# Varying a nanobody against a YjgF family protein

The target is a translation initiation inhibitor of the YjgF family, from Bacillota.

Target sequence: MNIFLKIGDSVPRDDCISEIVQLGDFVYLSGQTGRGTTFHEQCVTACYRVIDVLKDLDLRIDHIVKFTVYLTDISLKDQFISVFKNFVEAPYPAMTIVEVSALENDAMIEIEGIGVNTLRHEKSMQSSNCSDCDDQPTH

Starting nanobody, numbered sequentially and not by an antibody scheme: EVQLVESGGGLVQPGRSLTLSCAASGSTYSYMNMGWYRQAPGKQRELVAAILYKGTKYADSVKGRFTISRDNAKNSIYLQMNSLRPEDTALYYCARFLDLESEDVYWGQGTQVTVSS

Structure prediction before any mutation:
């Protein structure tokens, strides 16, 4: 048992899988799927699930450095990007988008990520800087 | 299933203020897009203000007078309406939606705001 793993409080989908883990500063987000009958609805809700799971560790979506996105139909890549851009700002994360033959529960999209928890450093800088730029609705 | 309950409408004189409230139940996502739309008699429903994951949006006709806010702990949004004008008279709807261009919108039943002397 690795006693140094920090895990989120979100109810796991499986008994043996955490939704998010942190070891040191490194953060690992399990793949998130959305809900809905359309690709658009699944994209939006998958992004919201990513955000909600990150909140378990007090993290924002901009703490994710690398996303990997699994689609069952790669021709829908640009539709995903049009949704994703509503959740991120520059500097943008790294991203890989690939096609797979199937996803769990007949999902059309699954999003995983690797991040870095920089909150301690951010709080140190906030004590000496303007906080107006950090008062976005996501906080 | 999402359920939206608006309150705070009423009859007010021009130049006065009102605060609208909308409590959402059944929603599971933090920071889900929510907003206020309005429909005046004989006109199409129009966006008034929205809180999006990335920022806020206001109709040009209300910028500087109306302020939208959110309290995630209460799963609620508010619309502070200052300097009310007769043309603000409308039925105001709370909405929860995936994005501004989507037709998948959950609507409240509406609350009437009437601005007249």
């Amino acid at each position: 048992m690795n006693i140094f793993l920090k895990i989120g409080d979100s109810v796991p989908r499986d008994d043996c899988i955490s939704e998010i883990v942190q070891l040191g500063d490194f953060v690992y987000l399990s793949g998130q799927t959305g809900r809905g009958t359309t690709f658009h609805e699944q994209c939006v809700t998958a992004c919201y699930r990513v955000i909600d799971v990150l909140k378990d560790l007090d993290l924002r979506i901009d703490h994710i450095v690398k996303f990997t996105v699994y689609l069952t139909d790669i021709s829908l890549k640009d539709q995903f990007i049009s949704v994703f851009k509503n959740f991120v700002e520059a500097p943008y994360p790294a991203m890989t988008i690939v096609e797979v033959s199937a996803l769990e529960n007949d999902a059309m999209i699954e999003i995983e990520g690797i991040g870095v928890n920089t909150l301690r450093h951010e709080k140190s800088m906030q004590s000496s800087n303007c906080s107006d730029c950090d008062d976005q609705p996501t906080h | 299933e999402v359920q939206l309950v608006e309150s705070g409408g009423g009859l007010v004189q021009p130049g006065r203020s009102l605060t609208l409230s909308c409590a959402a139940s059944g929603s599971t996502y933090s920071y889900m897009n929510m907003g206020w739309y309005r429909q005046a008699p004989g006109k199409q429903r129009e966006l008034v203000a929205a809180i999006l994951y990335k920022g806020t949006k206001y109709a040009d006709s209300v910028k500087g007078r109306f302020t939208i806010s959110r309290d995630n702990a209460k799963n609620s949004i508010y619309l502070q309406m200052n300097s009310l004008r007769p043309e603000d008279t409308a039925l105001y709807y709370c909405a929860r939606f995936l994005d501004l261009e989507s037709e998948d919108v959950y609507w409240g039943q509406g609350t009437q705001v009437t601005v007249s002397s």

All structures and binding outcomes here come from prediction, and none has been measured.

## CDR1 and the target helix around Tyr48

Is binding gained or reduced with Y31W in the starting nanobody, our first reference?

Result: Gained, by prediction. In CDR1, Tyr31 rests against the target's Lys55, whereas Trp31 lies against its Tyr48. The binder's Leu98 also gains contact and a backbone hydrogen bond with that tyrosine, while its Met32 draws back. Closer packing around the target's aromatic ring may explain the gain. This design becomes the reference.

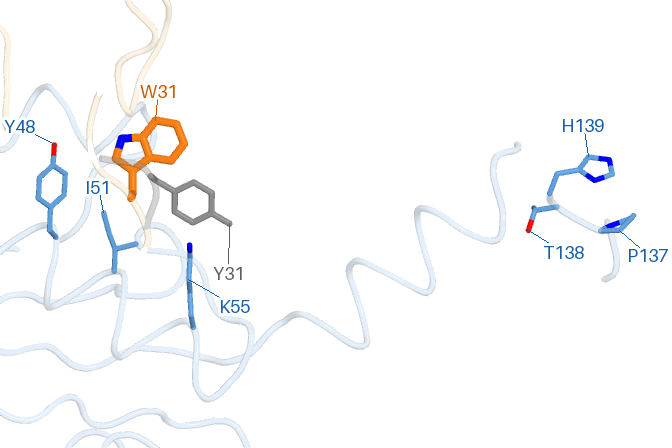
Y31W, with the old side chain in gray, the new one in orange and target residues, including Tyr48, Ile51 and Lys55, in blue. Only one of the repeated predictions is pictured each time, with dashes for its possible hydrogen bonds; a bond that most other predictions lack is treated as absent in the text.

If you tried Y29F/S30D/M32Y, what outcome would you anticipate?

Result: A large predicted decline, with no reliable placement on the target. In the reference, the binder's Tyr29 lies across the target's Thr45, Tyr48 and Arg49, and Ser30 hydrogen-bonds to the target's Asp52. Aspartate at position 30 could repel that acid, and tyrosine at 32 could crowd the helix, but the three effects cannot be separated.

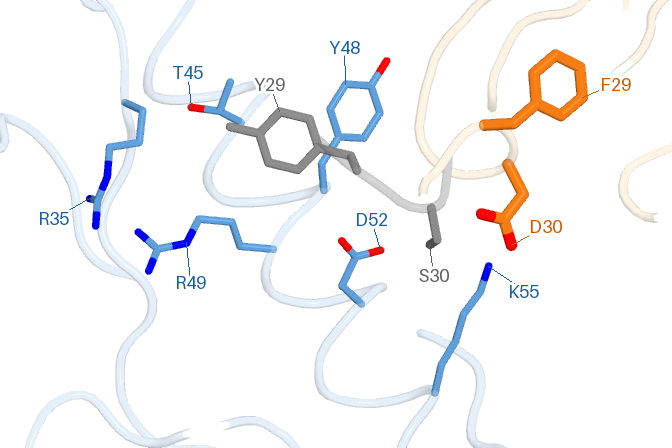
Y29F and S30D laid onto the reference pose, near target Thr45, Tyr48, Arg49 and Asp52.

Is the Y29A design a stronger binder than the reference?

Result: No, it is predicted to be far weaker, and no convincing complex forms. Alanine removes the ring that spans the target's Thr45, Tyr48 and Arg49. A methyl group probably cannot cover neighboring helical turns as a broad aromatic side chain does.

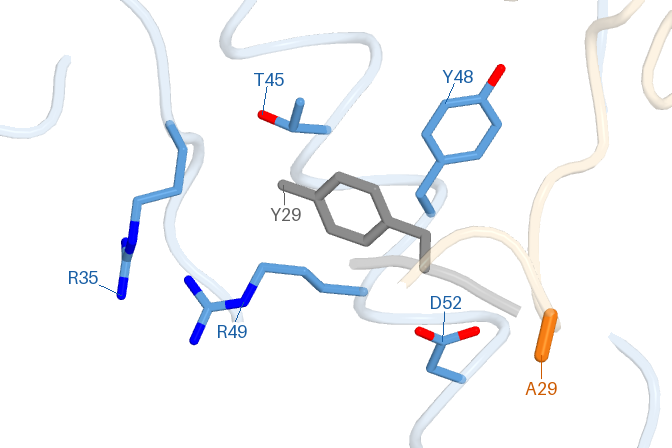
Y29A laid onto the reference pose, beside target Thr45, Tyr48 and Arg49.

Is binding better after M32V, or not?

Result: It is much worse in the prediction, which finds no dependable binding position. The binder's Met32 only grazes the target's Tyr48, so direct contacts do not explain the loss. Valine is shorter and branches next to the backbone, which might change the shape of CDR1.

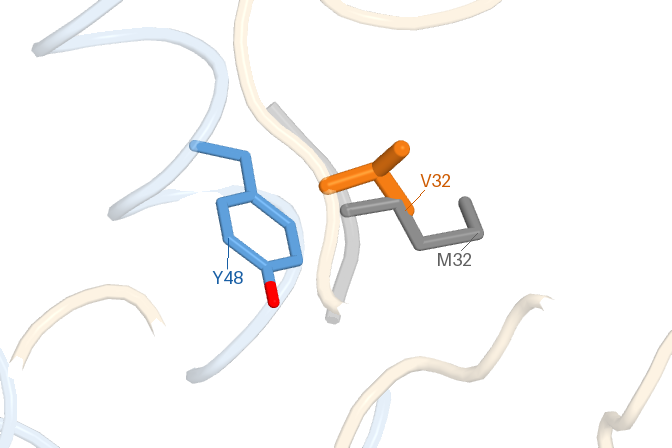
M32V beside target Tyr48.

## Position 33 and the acidic residues of CDR3

Does N33F/Y53F/E103Y increase binding or reduce it?

Result: It sharply reduces predicted binding and leaves the placement uncertain. In the reference, Asn33 hydrogen-bonds to the target's Tyr48, Tyr53 in CDR2 touches the target's Ile51 and Phe87, and Glu103 in CDR3 has no consistent partner. Phenylalanine may be too bulky at position 33, although either of the other replacements could contribute.

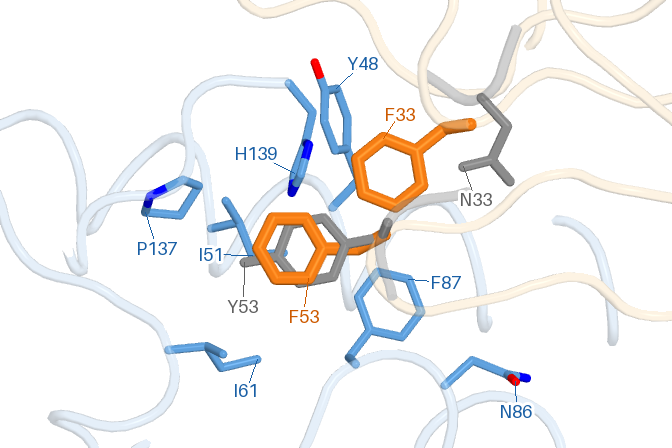
N33F and Y53F with target Tyr48, Ile51, Ile61 and Phe87.

What would you expect from E101Q?

Result: Essentially no change in predicted binding. Both glutamate and glutamine at this CDR3 position just brush the target's His40, suggesting that the negative charge contributes little here. The reference keeps Glu101.

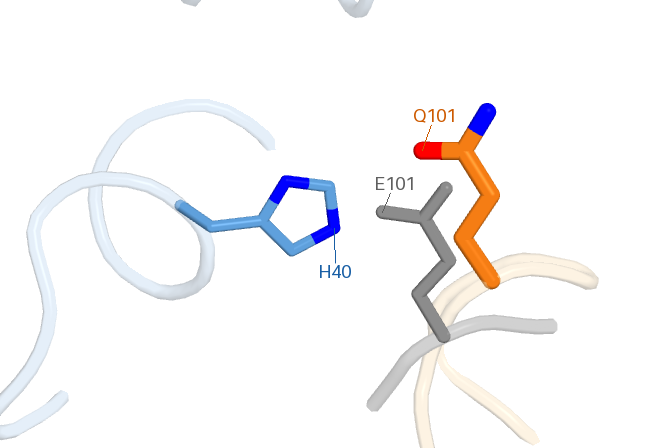
E101Q beside target His40.

Does the N33A design bind more strongly than the reference?

Result: Yes, it is predicted to be stronger. The hydrogen bond from the Asn33 side chain to the target's Tyr48 gives way to one from the Ala33 backbone, and the binder's Glu101 settles against the target's His40. A small side chain may let the tyrosine reach the backbone more easily, so removing a polar group need not leave its partner unsatisfied. The reference now carries Y31W/N33A.

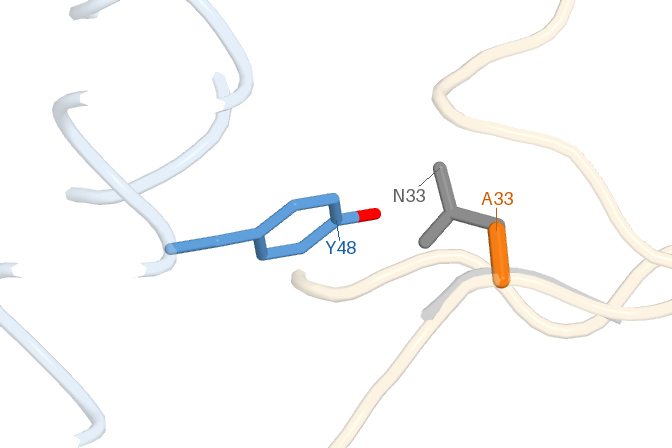
N33A beside target Tyr48.

## CDR3 and the target helix from His40 to Tyr48

Is binding gained or reduced with W31Y/L98W/D99S?

Result: Greatly reduced in the model, with no trustworthy pose. In the reference, Leu98 fits against the target's Glu41, Val44, Thr45 and Tyr48, and Asp99 hydrogen-bonds to the target's His40. Tryptophan may overfill the leucine's site, and serine may fall short of the histidine. These are likelier causes than Tyr31, which the starting design accommodates.

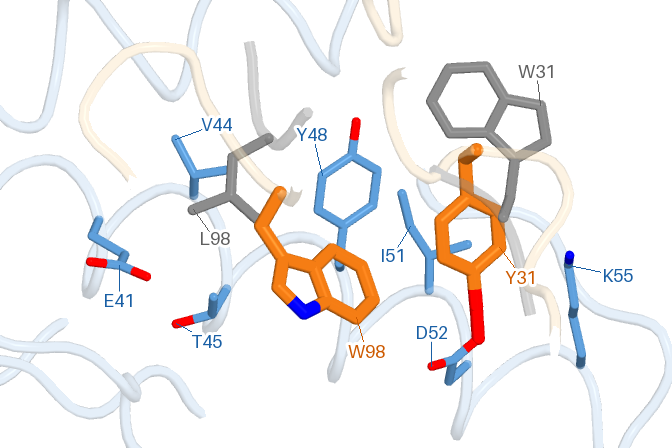
L98W and W31Y with target Val44, Thr45, Tyr48, Ile51 and Lys55.

If you tried Y29W/L98F/D99E, how would you expect binding to respond?

Result: With a steep predicted decline, and no well-defined complex. Each replacement keeps its broad chemical class but enlarges a side chain already touching the target helix. The fit may leave little spare room, though this design cannot show which position matters most.

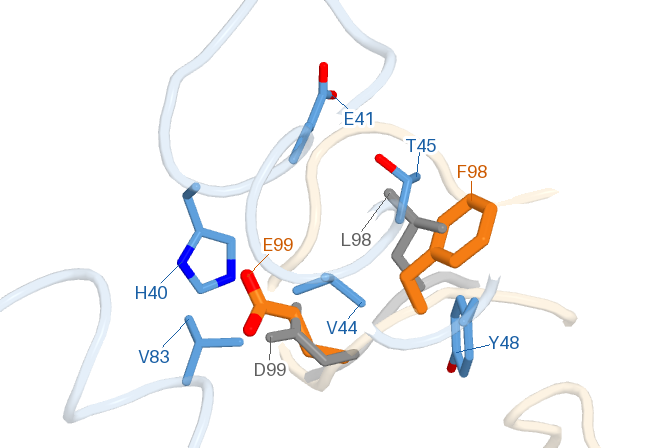
L98F and D99E laid onto the reference pose, near target His40, Glu41, Val44 and Tyr48.

Is the L98V design a stronger binder than the reference?

Result: No, it is computed to be far weaker. Val98 still touches the target's Glu41, Val44 and Thr45, but loses both the packing and the backbone hydrogen bond to its Tyr48. The nanobody shifts: its Tyr29 loses its helix contacts, and its Tyr53 moves to the target's His40 and Val44. Leucine's extra reach appears to help hold the whole interface in register.

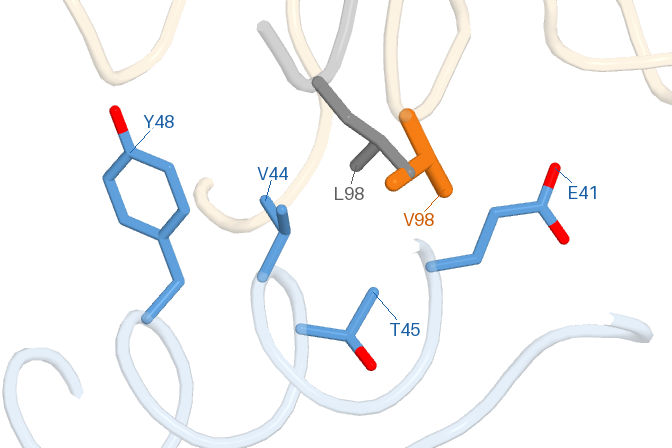
L98V with target Glu41, Val44, Thr45 and Tyr48.

## CDR1 near the target's Asp52

Is binding better after S30R/Y53F/F97W, or not?

Result: It is predicted to be much worse, with no secure placement. Arginine might seem a natural partner for the target's Asp52, but the small Ser30 already hydrogen-bonds to both that acid and the target's Lys55. A long, positive side chain could crowd one and repel the other. The binder also loses the Tyr53 hydroxyl and gains bulk at Phe97, which skims the target's Tyr48, so the cause remains open.

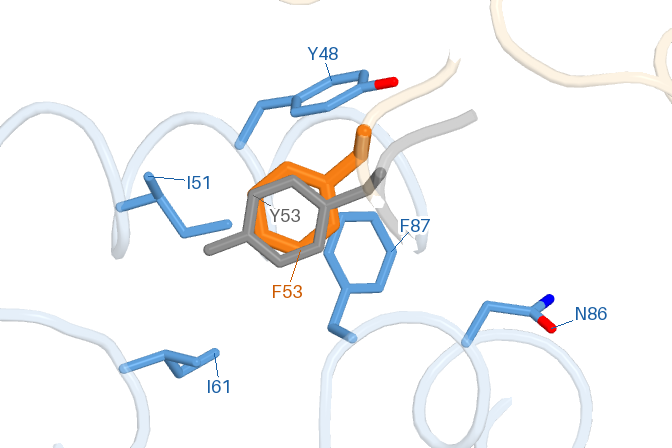
Y53F with target Ile51, Ile61 and Phe87.

Does Y29S raise binding or lower it?

Result: It lowers predicted binding greatly. Ser29 gives up the contacts with the target's Thr45, Tyr48 and Arg49 for a faint one with its Asp52. The target's Tyr48 gains a hydrogen bond with the Trp31 backbone, but loses its bond to the binder's Ala33 and its packing with Leu98. As with alanine, the missing ring is the likely cause.

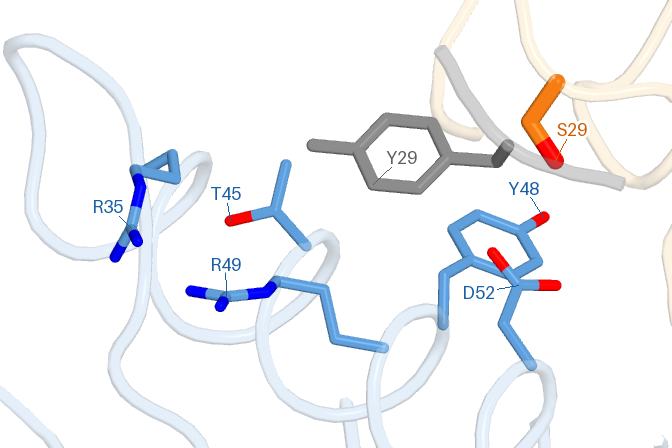
Y29S with target Thr45, Tyr48, Arg49 and Asp52.

## CDR2 and the target segment from Lys85 to Glu89

What outcome would you anticipate for K54R?

Result: About the same predicted binding. Like lysine, Arg54 hydrogen-bonds to the backbone of the target's Lys85 and Val88 and touches its Asn86 and Glu89, where a helix runs into a loop. Added packing against the target's Phe87 and Val88 brings no clear benefit, so the reference keeps Lys54.

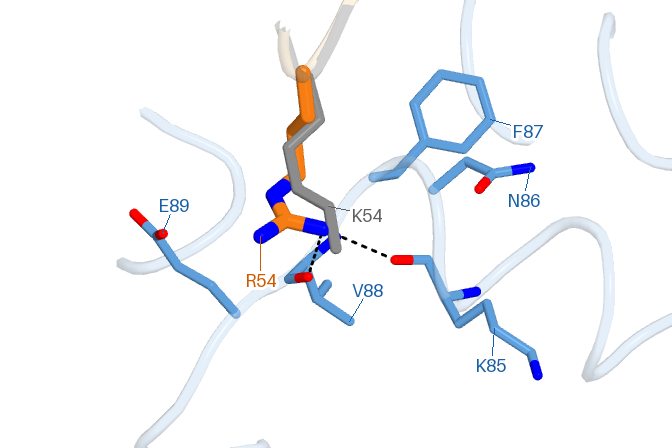
K54R beside target residues Lys85 to Glu89.

Is the W31Y/K54L/V105T design stronger than the reference?

Result: Yes, its predicted binding is stronger. Leu54 gives up lysine's hydrogen bonds and lies along the target's Asn86, Phe87, Val88 and Glu89. Tyr31 meets the target's Ile51 and Lys55 in place of Tyr48, while binder position 105 has no lasting contact before or after. Leucine may cover its patch without the cost of burying a charge, but no design isolates that effect. All three replacements enter the reference.

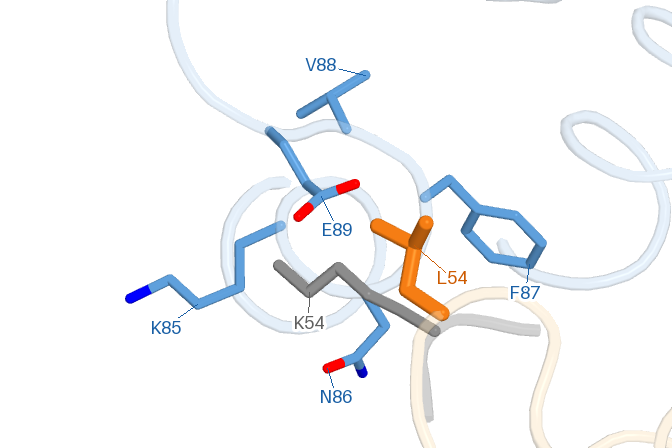
K54L beside target residues Lys85 to Glu89.

Is binding better after L54N/D99N/E101L, or not?

Result: It is far worse by prediction, and the complex is no longer reliably placed. Asn54 puts a polar amide where leucine lay against the target's Phe87 and Val88. The other replacements remove both acids that touch the target's His40. The earlier E101Q result suggests that the charge at 101 is dispensable, but leucine there, or either asparagine, could be responsible.

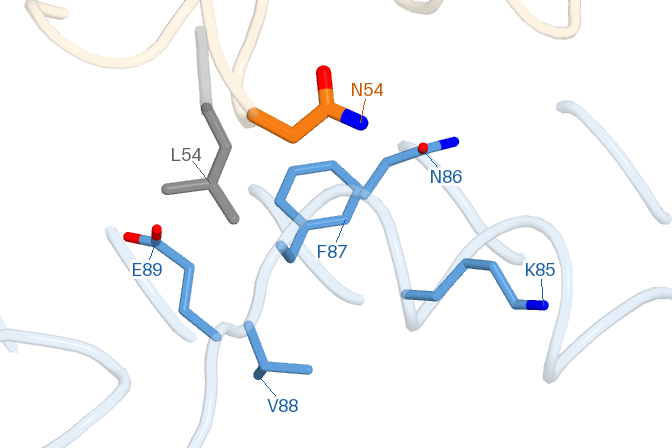
L54N laid onto the reference pose, beside target residues Lys85 to Glu89.

Is binding gained or reduced with Y53W?

Result: Reduced, in the prediction. Tyr53 sits against the target's hydrophobic Ile51, Ile61 and Phe87. Trp53 adds a hydrogen bond to that phenylalanine's backbone but loses Ile61, and the binder's Ser30 stops packing against the target's Lys55. The larger ring seems to fit less well, and the new bond does not compensate. Tyr53 stays.

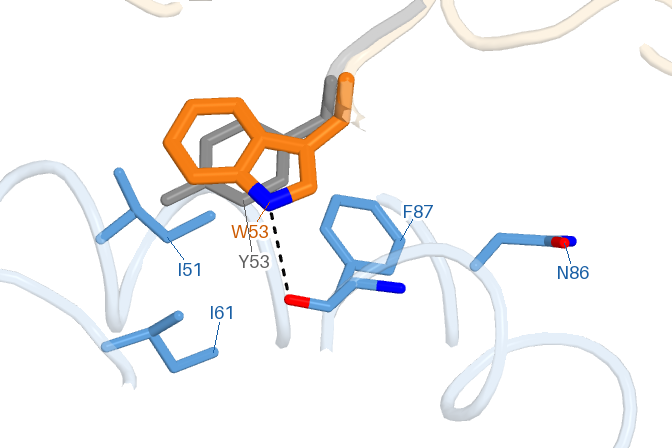
Y53W with target Ile51, Ile61, Asn86 and Phe87.

## The whole interface

The best design differs from the start by N33A/K54L/V105T, with position 31 back at tyrosine. It is predicted to bind far better than the start, and its interface is modelled with confidence.

Final sequence: EVQLVESGGGLVQPGRSLTLSCAASGSTYSYMAMGWYRQAPGKQRELVAAILYLGTKYADSVKGRFTISRDNAKNSIYLQMNSLRPEDTALYYCARFLDLESEDTYWGQGTQVTVSS

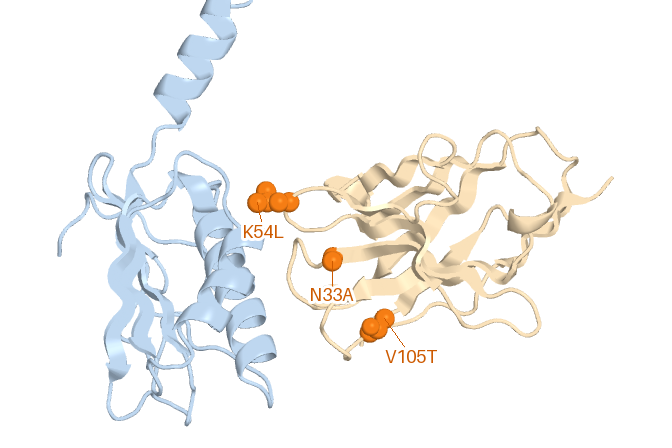
The final complex, with the target in pale blue, the binder in pale orange and the side chains that differ from the start as orange spheres.

The predictions favor a binder that surrounds the target's Tyr48. The clearest requirements are tyrosine at binder position 29, to lie across the helix, and leucine at 98, to reach from the target's Val44 to Tyr48. Alanine is favored at 33, where the backbone supplies the hydrogen bond, and methionine is much preferred to valine at 32.

In CDR2, the predictions favor tyrosine at 53 for the target's Ile51, Ile61 and Phe87. Position 54 accepts lysine or arginine, and the best design has leucine there, while 31 accommodates tyrosine or tryptophan. That design also keeps short polar partners, Ser30 for the target's Asp52 and Lys55 and Asp99 for its His40, although neither is tested alone.

The replacements to avoid are those that shrink Tyr29, turn Met32 or Leu98 into valine, or enlarge Tyr53 to tryptophan. With less certainty, since the evidence comes from combined replacements, the predictions also disfavor a charge at 30, aromatic bulk at 33 or 98, and the loss of Asp99.